The starting design is an antibody Fv, a heavy and a light variable domain, modelled against the MICOS complex subunit MIC13.

Target sequence: MNSSFPPLQNVEVSVWVTVLAVIWLHTTCVDQREEWELLEKKAVSWIRAKAGSSLGEIVRAGNELLKSSVDPKVFGL

Starting design: VH: QVQLKESGPGLVAPSQSLSITCTVSGFSLTDHNMNWVRQPPGKGLEWLGMIYKNGNTYYNSALKSRLSISKDNSKSQVFLKMNSLHTDDTARYYCARSSPFSLKYWGQGTTLTVSS VL: DIQMTQSPASLSASVGETVTITCRASGNIEKYLAWYQQKQGKSPQLLVYYAKLLKDGVPSRFSGSGSGTQYSLKINSLQPEDFGSYYCQHVNIWPLTFGGGTKLEIK

This is the structural model for those sequences.
Amino acid sequence: MNSSFPPLQNVEVSVWVTVLAVIWLHTTCVDQREEWELLEKKAVSWIRAKAGSSLGEIVRAGNELLKSSVDPKVFGL
Amino acid sequence: QVQLKESGPGLVAPSQSLSITCTVSGFSLTDHNMNWVRQPPGKGLEWLGMIYKNGNTYYNSALKSRLSISKDNSKSQVFLKMNSLHTDDTARYYCARSSPFSLKYWGQGTTLTVSS
Amino acid sequence: DIQMTQSPASLSASVGETVTITCRASGNIEKYLAWYQQKQGKSPQLLVYYAKLLKDGVPSRFSGSGSGTQYSLKINSLQPEDFGSYYCQHVNIWPLTFGGGTKLEIK
Repeated sequence: MNSSFPPLQNVEVSVWVTVLAVIWLHTTCVDQREEWELLEKKAVSWIRAKAGSSLGEIVRAGNELLKSSVDPKVFGL
Repeated sequence: QVQLKESGPGLVAPSQSLSITCTVSGFSLTDHNMNWVRQPPGKGLEWLGMIYKNGNTYYNSALKSRLSISKDNSKSQVFLKMNSLHTDDTARYYCARSSPFSLKYWGQGTTLTVSS
Repeated sequence: DIQMTQSPASLSASVGETVTITCRASGNIEKYLAWYQQKQGKSPQLLVYYAKLLKDGVPSRFSGSGSGTQYSLKINSLQPEDFGSYYCQHVNIWPLTFGGGTKLEIK
């Protein structure tokens, strides 16, 4: 029963959290972009591979949850 | 192109067992969770259970004792088995593929009639 | 298990009207809610996911809203092709229960 995040029926928690983290970096940590840019590129490559065609829906949901409007192009969309 | 198609026996006697097959194409069962849903004539949708891409299964608690979901990844087939059929099990049976926040892709369904 | 209470069970409305269908969860489902349209003789079709987001191709006259335990689907400027049945479903954690449905009839 121990879950630090409600399980989504078809989305791994690690993918969801990574999408949210990328959105957060682009909205909250813009001033430090050079410090996270390479890590973010690796994260985006990983979530694209893991989520495949589902990534668009996950990104839209993440923007909705965080009340953000990060451009889908950040995720290669 | 994502496609799902259910096939089953159509008509079954009470107390017998049901086996329905969902044949999929356009994706791999190792990458997606699959669901079974039924709808009695003129009534609403009832979620029956799901099989995760890793093979784990979860069931509607009211029907759990009578249901079994399995799959064959190499044949692109998902199976629903139900024992001890009643006339109340008369319904259209659907398979559906999960998306992150929904059941986005549905088969056309197959009708099961349990006739006494 | 979370139960979904959907209302009304049936609804008649004229073309051009605005209608609202509601769905109440017995526990917090954190916007993990989908809406489906089912035309007679057809499979359910996704309209809304994550409570508010429209599936690609769904007309903008459909809108979803809500959070926590209470959710709504609104259809503005009702069209003849909108008649049929509507279902909510929570997709938080199994069992992934549906609401009882709403049959929308066009006057």

All structures and binding effects here are computed, not measured, and may be mistaken. Numbering runs sequentially along each chain, not by an antibody scheme. Binder residues are marked heavy or light, and the rest are the target's.

The antibody straddles a loop and a helix. On the loop, heavy Asn33 and Ser98 hydrogen-bond around Gln9 and Asn10, and light Tyr32 rests on Pro6. Heavy Pro100 and Phe101 and light Tyr49, Tyr50 and Leu53 cover the helix from Ser54 to Glu64. Heavy Lys104 forms a salt bridge with Glu57, as does light Lys52 with Glu64. This design is the first lead.

Light Glu30 has no steady contact, light Tyr32 lies on Pro6, and light Asn92 grazes Pro6 and Pro7. With light Glu30Arg/Tyr32Phe/Asn92Phe, is binding tightened or loosened? Seemingly neither, by prediction, so the lead stays. Light Phe32 shifts to Leu8, light Phe92 brushes Leu8 and Gln9, and light Arg30 finds no partner. Contacts appear to be traded with little net gain.

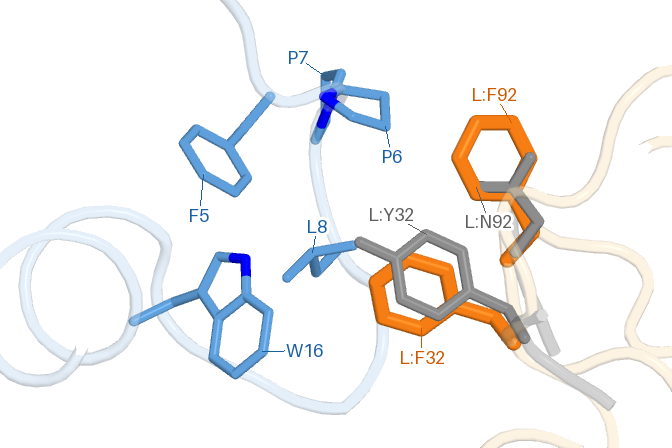
Light Tyr32Phe/Asn92Phe near Pro6, Pro7 and Leu8, with old side chains gray, new ones orange and target residues blue. These views use one predicted model apiece and draw its polar contacts as dashes; the discussion ignores those that don't recur across predictions.

Heavy Ser98 bonds to Asn10 through its backbone, and light Asn92 skims Pro6 and Pro7. Which binds more tightly, heavy Ser98Ala with light Asn92Arg, or the current lead? The variant is predicted to, and it becomes the lead. Both new residues touch the loop only lightly, while heavy Asn33 swaps a bond to Asn10 for packing on Gln9. These contacts do not clearly explain the gain.

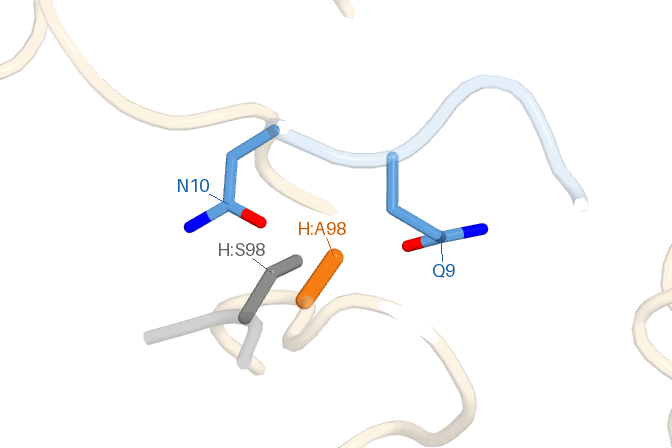
Heavy Ser98Ala beside Gln9 and Asn10.

Light Tyr32 covers Pro6, and light Tyr50 covers Ala61 and Glu64. Does light Tyr32Lys/Tyr50Ala damage the interface? Yes, predicted binding suffers badly, and the design is dropped. No reliable placement emerges. Losing an aromatic face from both loop and helix probably removes too much packing.

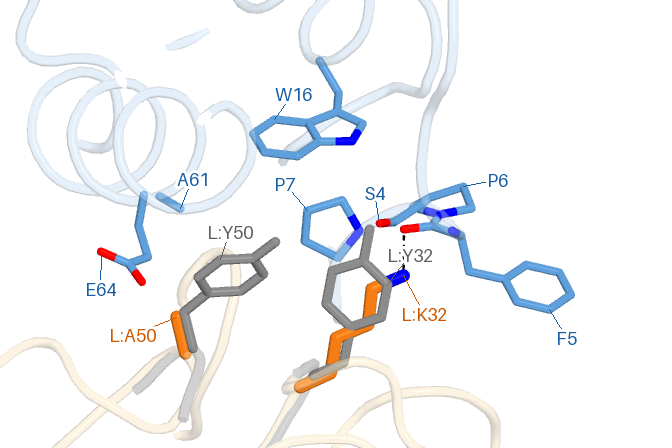
Light Tyr32Lys/Tyr50Ala with Pro6, Trp16, Ala61 and Glu64.

Heavy Ser99 grazes Gln9 and Glu57, light Lys31 now pairs with Glu64 but sits near the like-charged Lys67, and light Tyr32 meets Pro6. Would heavy Ser99Gly with light Lys31Asn/Tyr32Phe strengthen binding? No, it is expected to stay about the same, and the lead stands. Heavy Gly99 brushes Gln9 and Asn10, and neither new light residue holds a contact. Removing the lysine gives up an attraction and a repulsion, which may cancel.

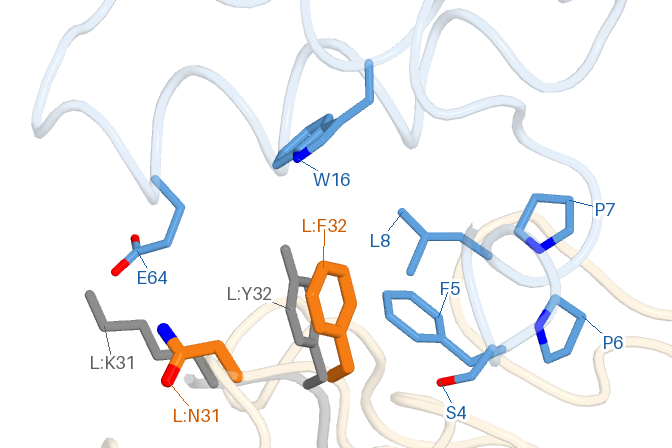
Light Tyr32Phe/Lys31Asn with Pro6, Trp16 and Glu64.

Light Leu53 lies against Arg60 and Ala61, while heavy Tyr52 and light Leu96 have no steady partner. Does heavy Tyr52Met with light Leu53Tyr/Leu96Val tighten or loosen binding? It loosens it greatly, by prediction, and is set aside. The complex has no dependable arrangement. Tyrosine may fit the helix poorly where leucine sat, though the other mutations could contribute.

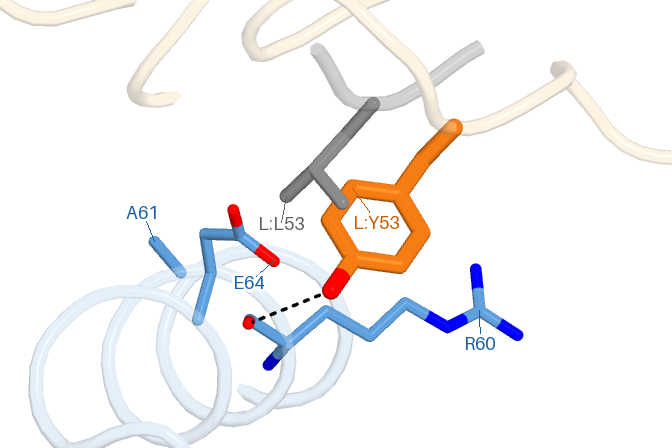
Light Leu53Tyr beside Arg60, Ala61 and Glu64.

Heavy Tyr52 and light Ile93 make no lasting contact, and light Tyr32 sits on Pro6. Compare heavy Tyr52Gly plus light Tyr32Phe/Ile93Ser with the current lead: which binds more tightly? The variant, in the prediction, and it takes over. Light Phe32 spreads across Ser4, Phe5 and Pro6, light Ser93 brushes Pro7, and heavy His32 and Asn33 gain hydrogen bonds around Gln9. Light Tyr32Phe has already appeared in designs that gained nothing, so the smaller side chains may be letting the loop settle.

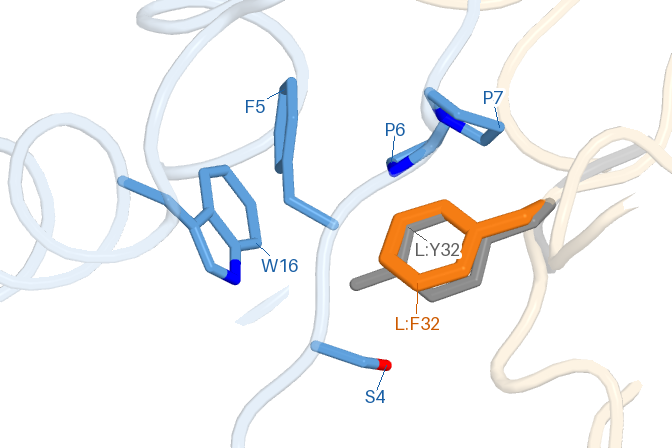
Light Tyr32Phe with Ser4, Phe5 and Pro6.

Heavy Asn35 grazes Leu8, light Phe32 spans Ser4 to Pro6, and light Leu53 reaches Arg60, Ala61 and Glu64. Is heavy Asn35Thr with light Phe32Ala/Leu53Ile harmful to the interface? Yes, modelled binding falls sharply, and the lead is kept. Light Ala32 loses the loop, light Ile53 no longer reaches Glu64, and heavy Asn33 lets go of Leu8. Alanine is probably too small to support the loop as the ring did.

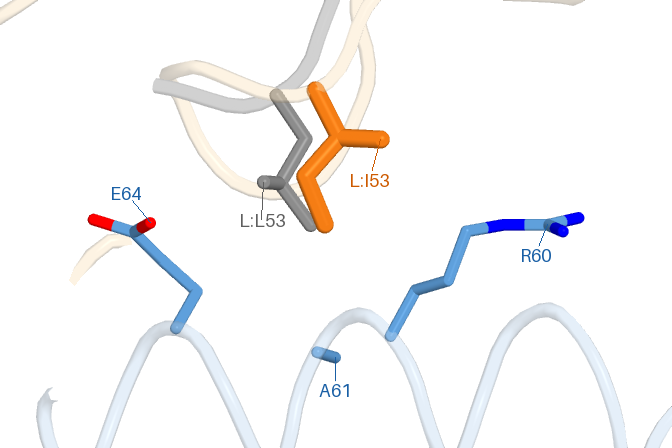
Light Leu53Ile against Arg60, Ala61 and Glu64.

Heavy Phe101 bridges Phe5 and Pro6 to Glu57, Ile58 and Ala61. Light Lys52 pairs with Glu64, and light Val91 touches Pro6 and Leu8. If the binder carried heavy Phe101Tyr and light Lys52Trp/Val91Tyr, would it bind more strongly? No, it is predicted to weaken greatly, so the lead stays. With no trustworthy pose, the cause is uncertain, but larger side chains may crowd the nonpolar center, and the salt bridge cannot form.

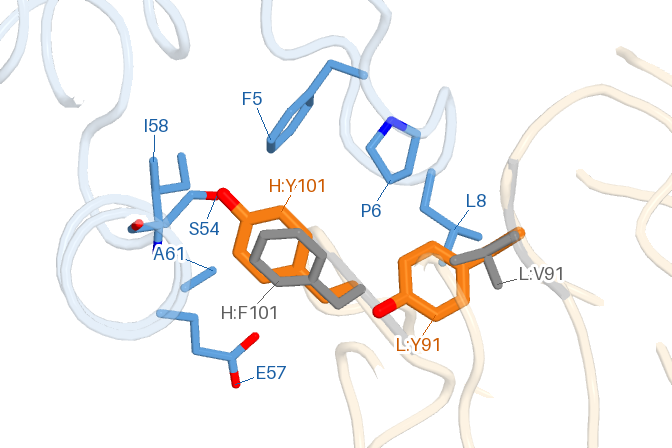
Heavy Phe101Tyr and light Val91Tyr laid onto the earlier design's pose, among Phe5, Pro6, Leu8 and Ile58.

Heavy Ala98 sits against Leu8, and heavy Phe101 lies between loop and helix. With heavy Ala98Pro/Phe101Asp, is binding tighter or looser? Far looser, by prediction, and the design is discarded. It finds no convincing position. Aspartate would put a negative charge among nonpolar residues and near Glu57, and proline may distort the antibody's own loop.

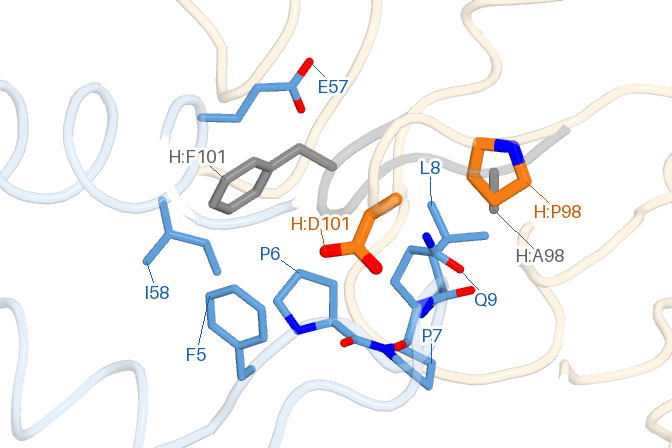
Heavy Phe101Asp/Ala98Pro laid onto the earlier design's pose, near Phe5, Leu8, Glu57 and Ile58.

Heavy Ser99 now hydrogen-bonds to Glu57, and light Ser93 skims Pro7. Which holds the target better, heavy Ser99His with light Ser93Gly, or the current lead? The lead, by a wide predicted margin. Heavy His99 keeps the bond and adds packing on Glu57, yet heavy His32 and Asn33 lose bonds to Gln9 and shift toward Asn10. A local gain may come at the price of displacing the loop.

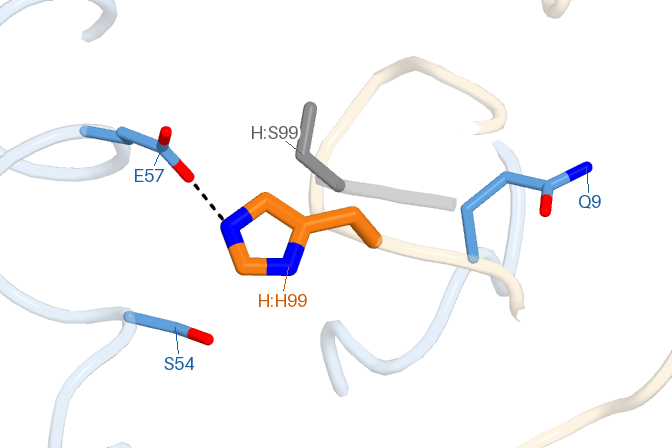
Heavy Ser99His with Gln9, Ser54 and Glu57.

Heavy His32 bonds to Gln9, and light Leu53 covers Arg60, Ala61 and Glu64. Would heavy His32Asp with light Leu53Arg hurt the interface? Yes, predicted binding drops steeply, and neither mutation is kept. No credible complex results. Arginine brings positive charge beside Arg60, and aspartate may not reproduce the bond to Gln9.

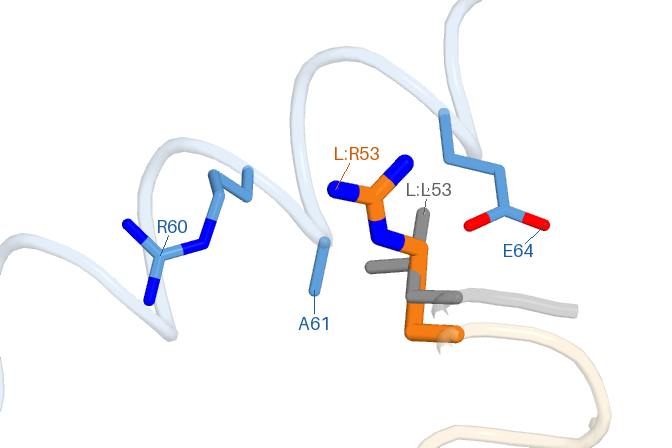
Light Leu53Arg near Arg60, Ala61 and Glu64.

Light Phe32 rests on Ser4 through Pro6, and light Tyr50 on Ala61 and Glu64. Would light Phe32Trp/Tyr50Gly make binding stronger? No, it is expected to be much weaker, leaving the lead in place. Light Trp32 keeps Pro6 and reaches Trp16 but gives up Ser4 and Phe5, while light Gly50 loses the helix. Bonds to Gln9 go too. The larger ring apparently cannot compensate for the missing one.

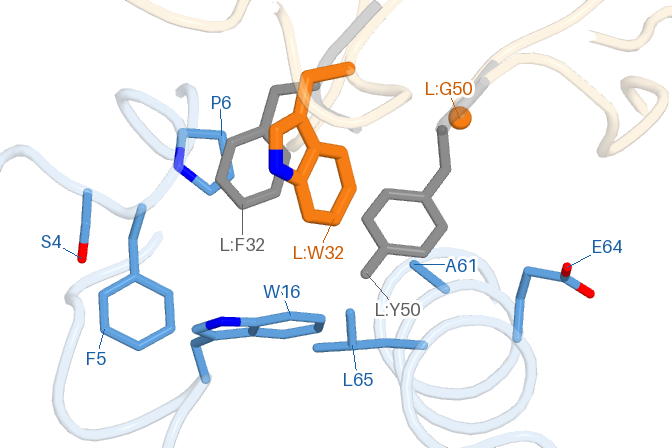
Light Phe32Trp/Tyr50Gly with Pro6, Trp16, Ala61 and Glu64.

Heavy Lys53 bonds to the Gln9 backbone, heavy Pro100 nestles against Phe5, Ser54 and Ile58, and heavy Leu103 grazes Leu8. Does heavy Lys53Gly/Pro100Glu/Leu103Val tighten or loosen the grip? It loosens it severely, in the model, and is dropped. The placement is unresolved. Glycine cannot supply lysine's side-chain bond, and glutamate likely suits neither the nonpolar patch nor nearby Glu57.

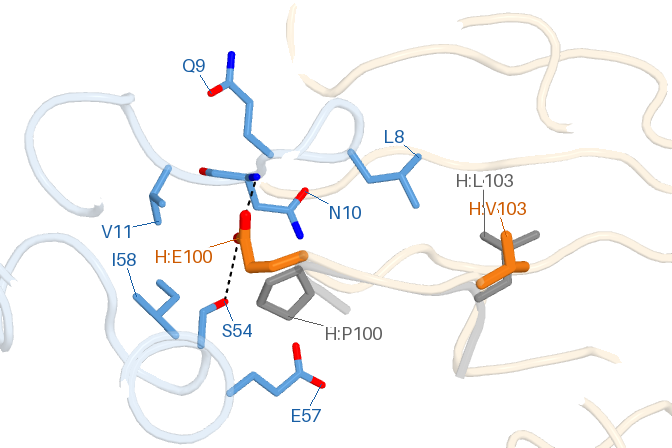
Heavy Pro100Glu/Leu103Val with Leu8, Ser54, Glu57 and Ile58.

Heavy Lys53 holds the Gln9 backbone, heavy Ser99 holds Glu57, and heavy Pro100 meets Phe5, Ser54 and Ile58. Between heavy Lys53Leu/Ser99His/Pro100Asn and the current lead, which binds more tightly? The lead is predicted to, by far. The variant yields no reliable pose. Leucine has no side-chain hydrogen-bond donor, and asparagine lacks proline's rigidity and nonpolar surface, so several supports may go at once.

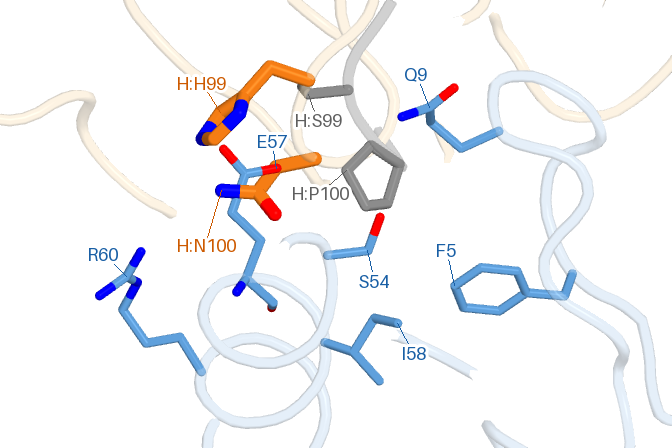
Heavy Pro100Asn/Ser99His laid onto the earlier design's pose, near Phe5, Glu57 and Ile58.

Heavy Ser99 bonds to Glu57, and light Leu53 lies along Arg60, Ala61 and Glu64. Does heavy Ser99Asn with light Leu53Gly damage the interface? Yes, computed binding suffers heavily, and the lead remains. The antibody has no well-defined position. Glycine likely leaves a gap over the helix, and asparagine may be too large for serine's place.

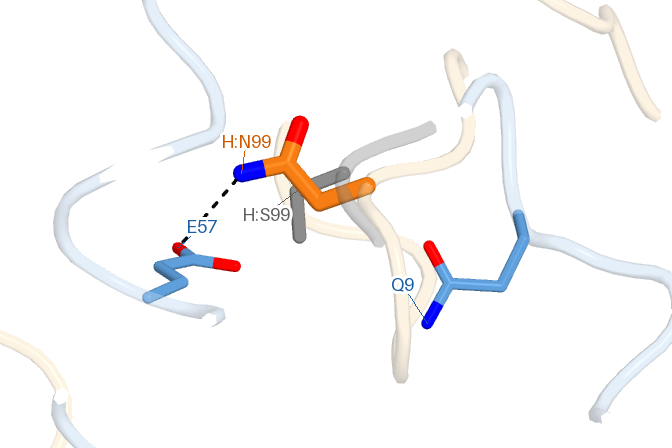
Heavy Ser99Asn with Gln9 and Glu57.

Heavy Met50 touches Leu8, and light Tyr50 covers Ala61 and Glu64. With heavy Met50Ile and light Tyr50Ile, would binding get stronger? No, it is predicted to weaken, so the lead is retained. Light Ile50 keeps the helix contacts and adds Leu65, but heavy Ile50 only grazes Leu8, and heavy His32 loses Gln9. The cost may lie in a looser hold on the loop.

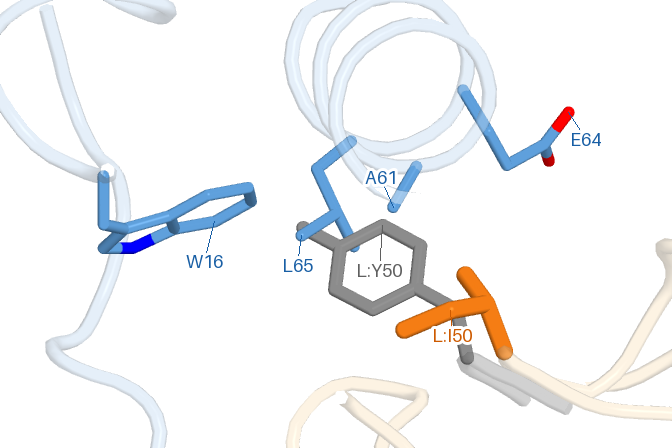
Light Tyr50Ile beside Ala61, Glu64 and Leu65.

Heavy Thr30 has no steady contact, heavy Lys104 pairs with Glu57, and light Leu96 now meets Leu8. With heavy Thr30Ser/Lys104Asp and light Leu96Met, is binding tightened or loosened? Tightened, by prediction, and this design becomes the lead. Light Met96 reaches both Pro7 and Leu8, and heavy Leu103 and light Trp94 close around Leu8. Heavy Ser30 stays out of contact, while heavy Asp104 replaces the salt bridge with a like charge near Glu57. Better burial of Leu8 may outweigh that repulsion.

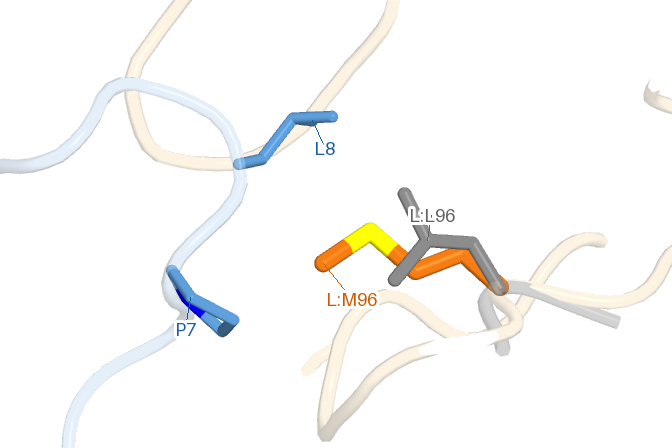
Light Leu96Met against Pro7 and Leu8.

This last lead is the best design overall, predicted to bind far better than the start, with a confidently modelled interface. It carries heavy Thr30Ser/Tyr52Gly/Ser98Ala/Lys104Asp and light Tyr32Phe/Asn92Arg/Ile93Ser/Leu96Met.

Final design: VH: QVQLKESGPGLVAPSQSLSITCTVSGFSLSDHNMNWVRQPPGKGLEWLGMIGKNGNTYYNSALKSRLSISKDNSKSQVFLKMNSLHTDDTARYYCARASPFSLDYWGQGTTLTVSS VL: DIQMTQSPASLSASVGETVTITCRASGNIEKFLAWYQQKQGKSPQLLVYYAKLLKDGVPSRFSGSGSGTQYSLKINSLQPEDFGSYYCQHVRSWPMTFGGGTKLEIK

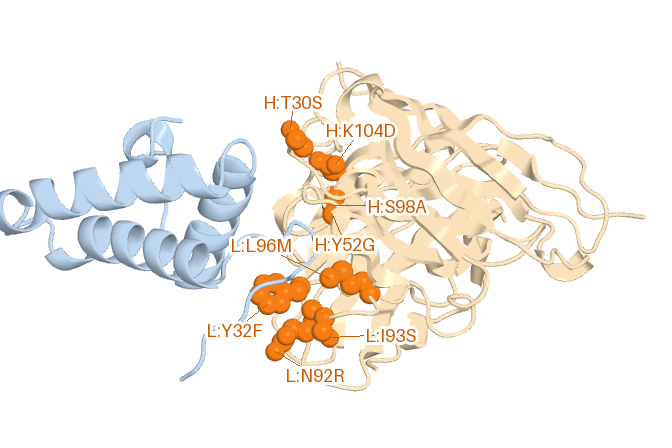
The final complex, with the target pale blue, the binder pale orange and side chains that differ from the start as orange spheres.

No mutation is tested alone, so each preference is an inference. On the loop, the predictions favor a nonpolar pocket for Leu8, lined by heavy Ala98 and Leu103 and light Val91, Trp94 and Met96. They also favor light Phe32 over Ser4 to Pro6, and hydrogen-bonding partners for Gln9 at heavy His32, Asn33 and Lys53. Heavy Pro100 and Phe101 supply the nonpolar bridge from loop to helix, with a small residue at heavy 99.

On the helix, the predictions favor keeping light Tyr49, Tyr50 and Leu53 as a packing surface, with light Lys52 facing Glu64. The salt bridge to Glu57 appears dispensable. Avoid polar or charged replacements at heavy 100 and 101, extra bulk at heavy 99, stripping the rings from light 32 and 50, and new contacts that pull the binder off Leu8 and Gln9.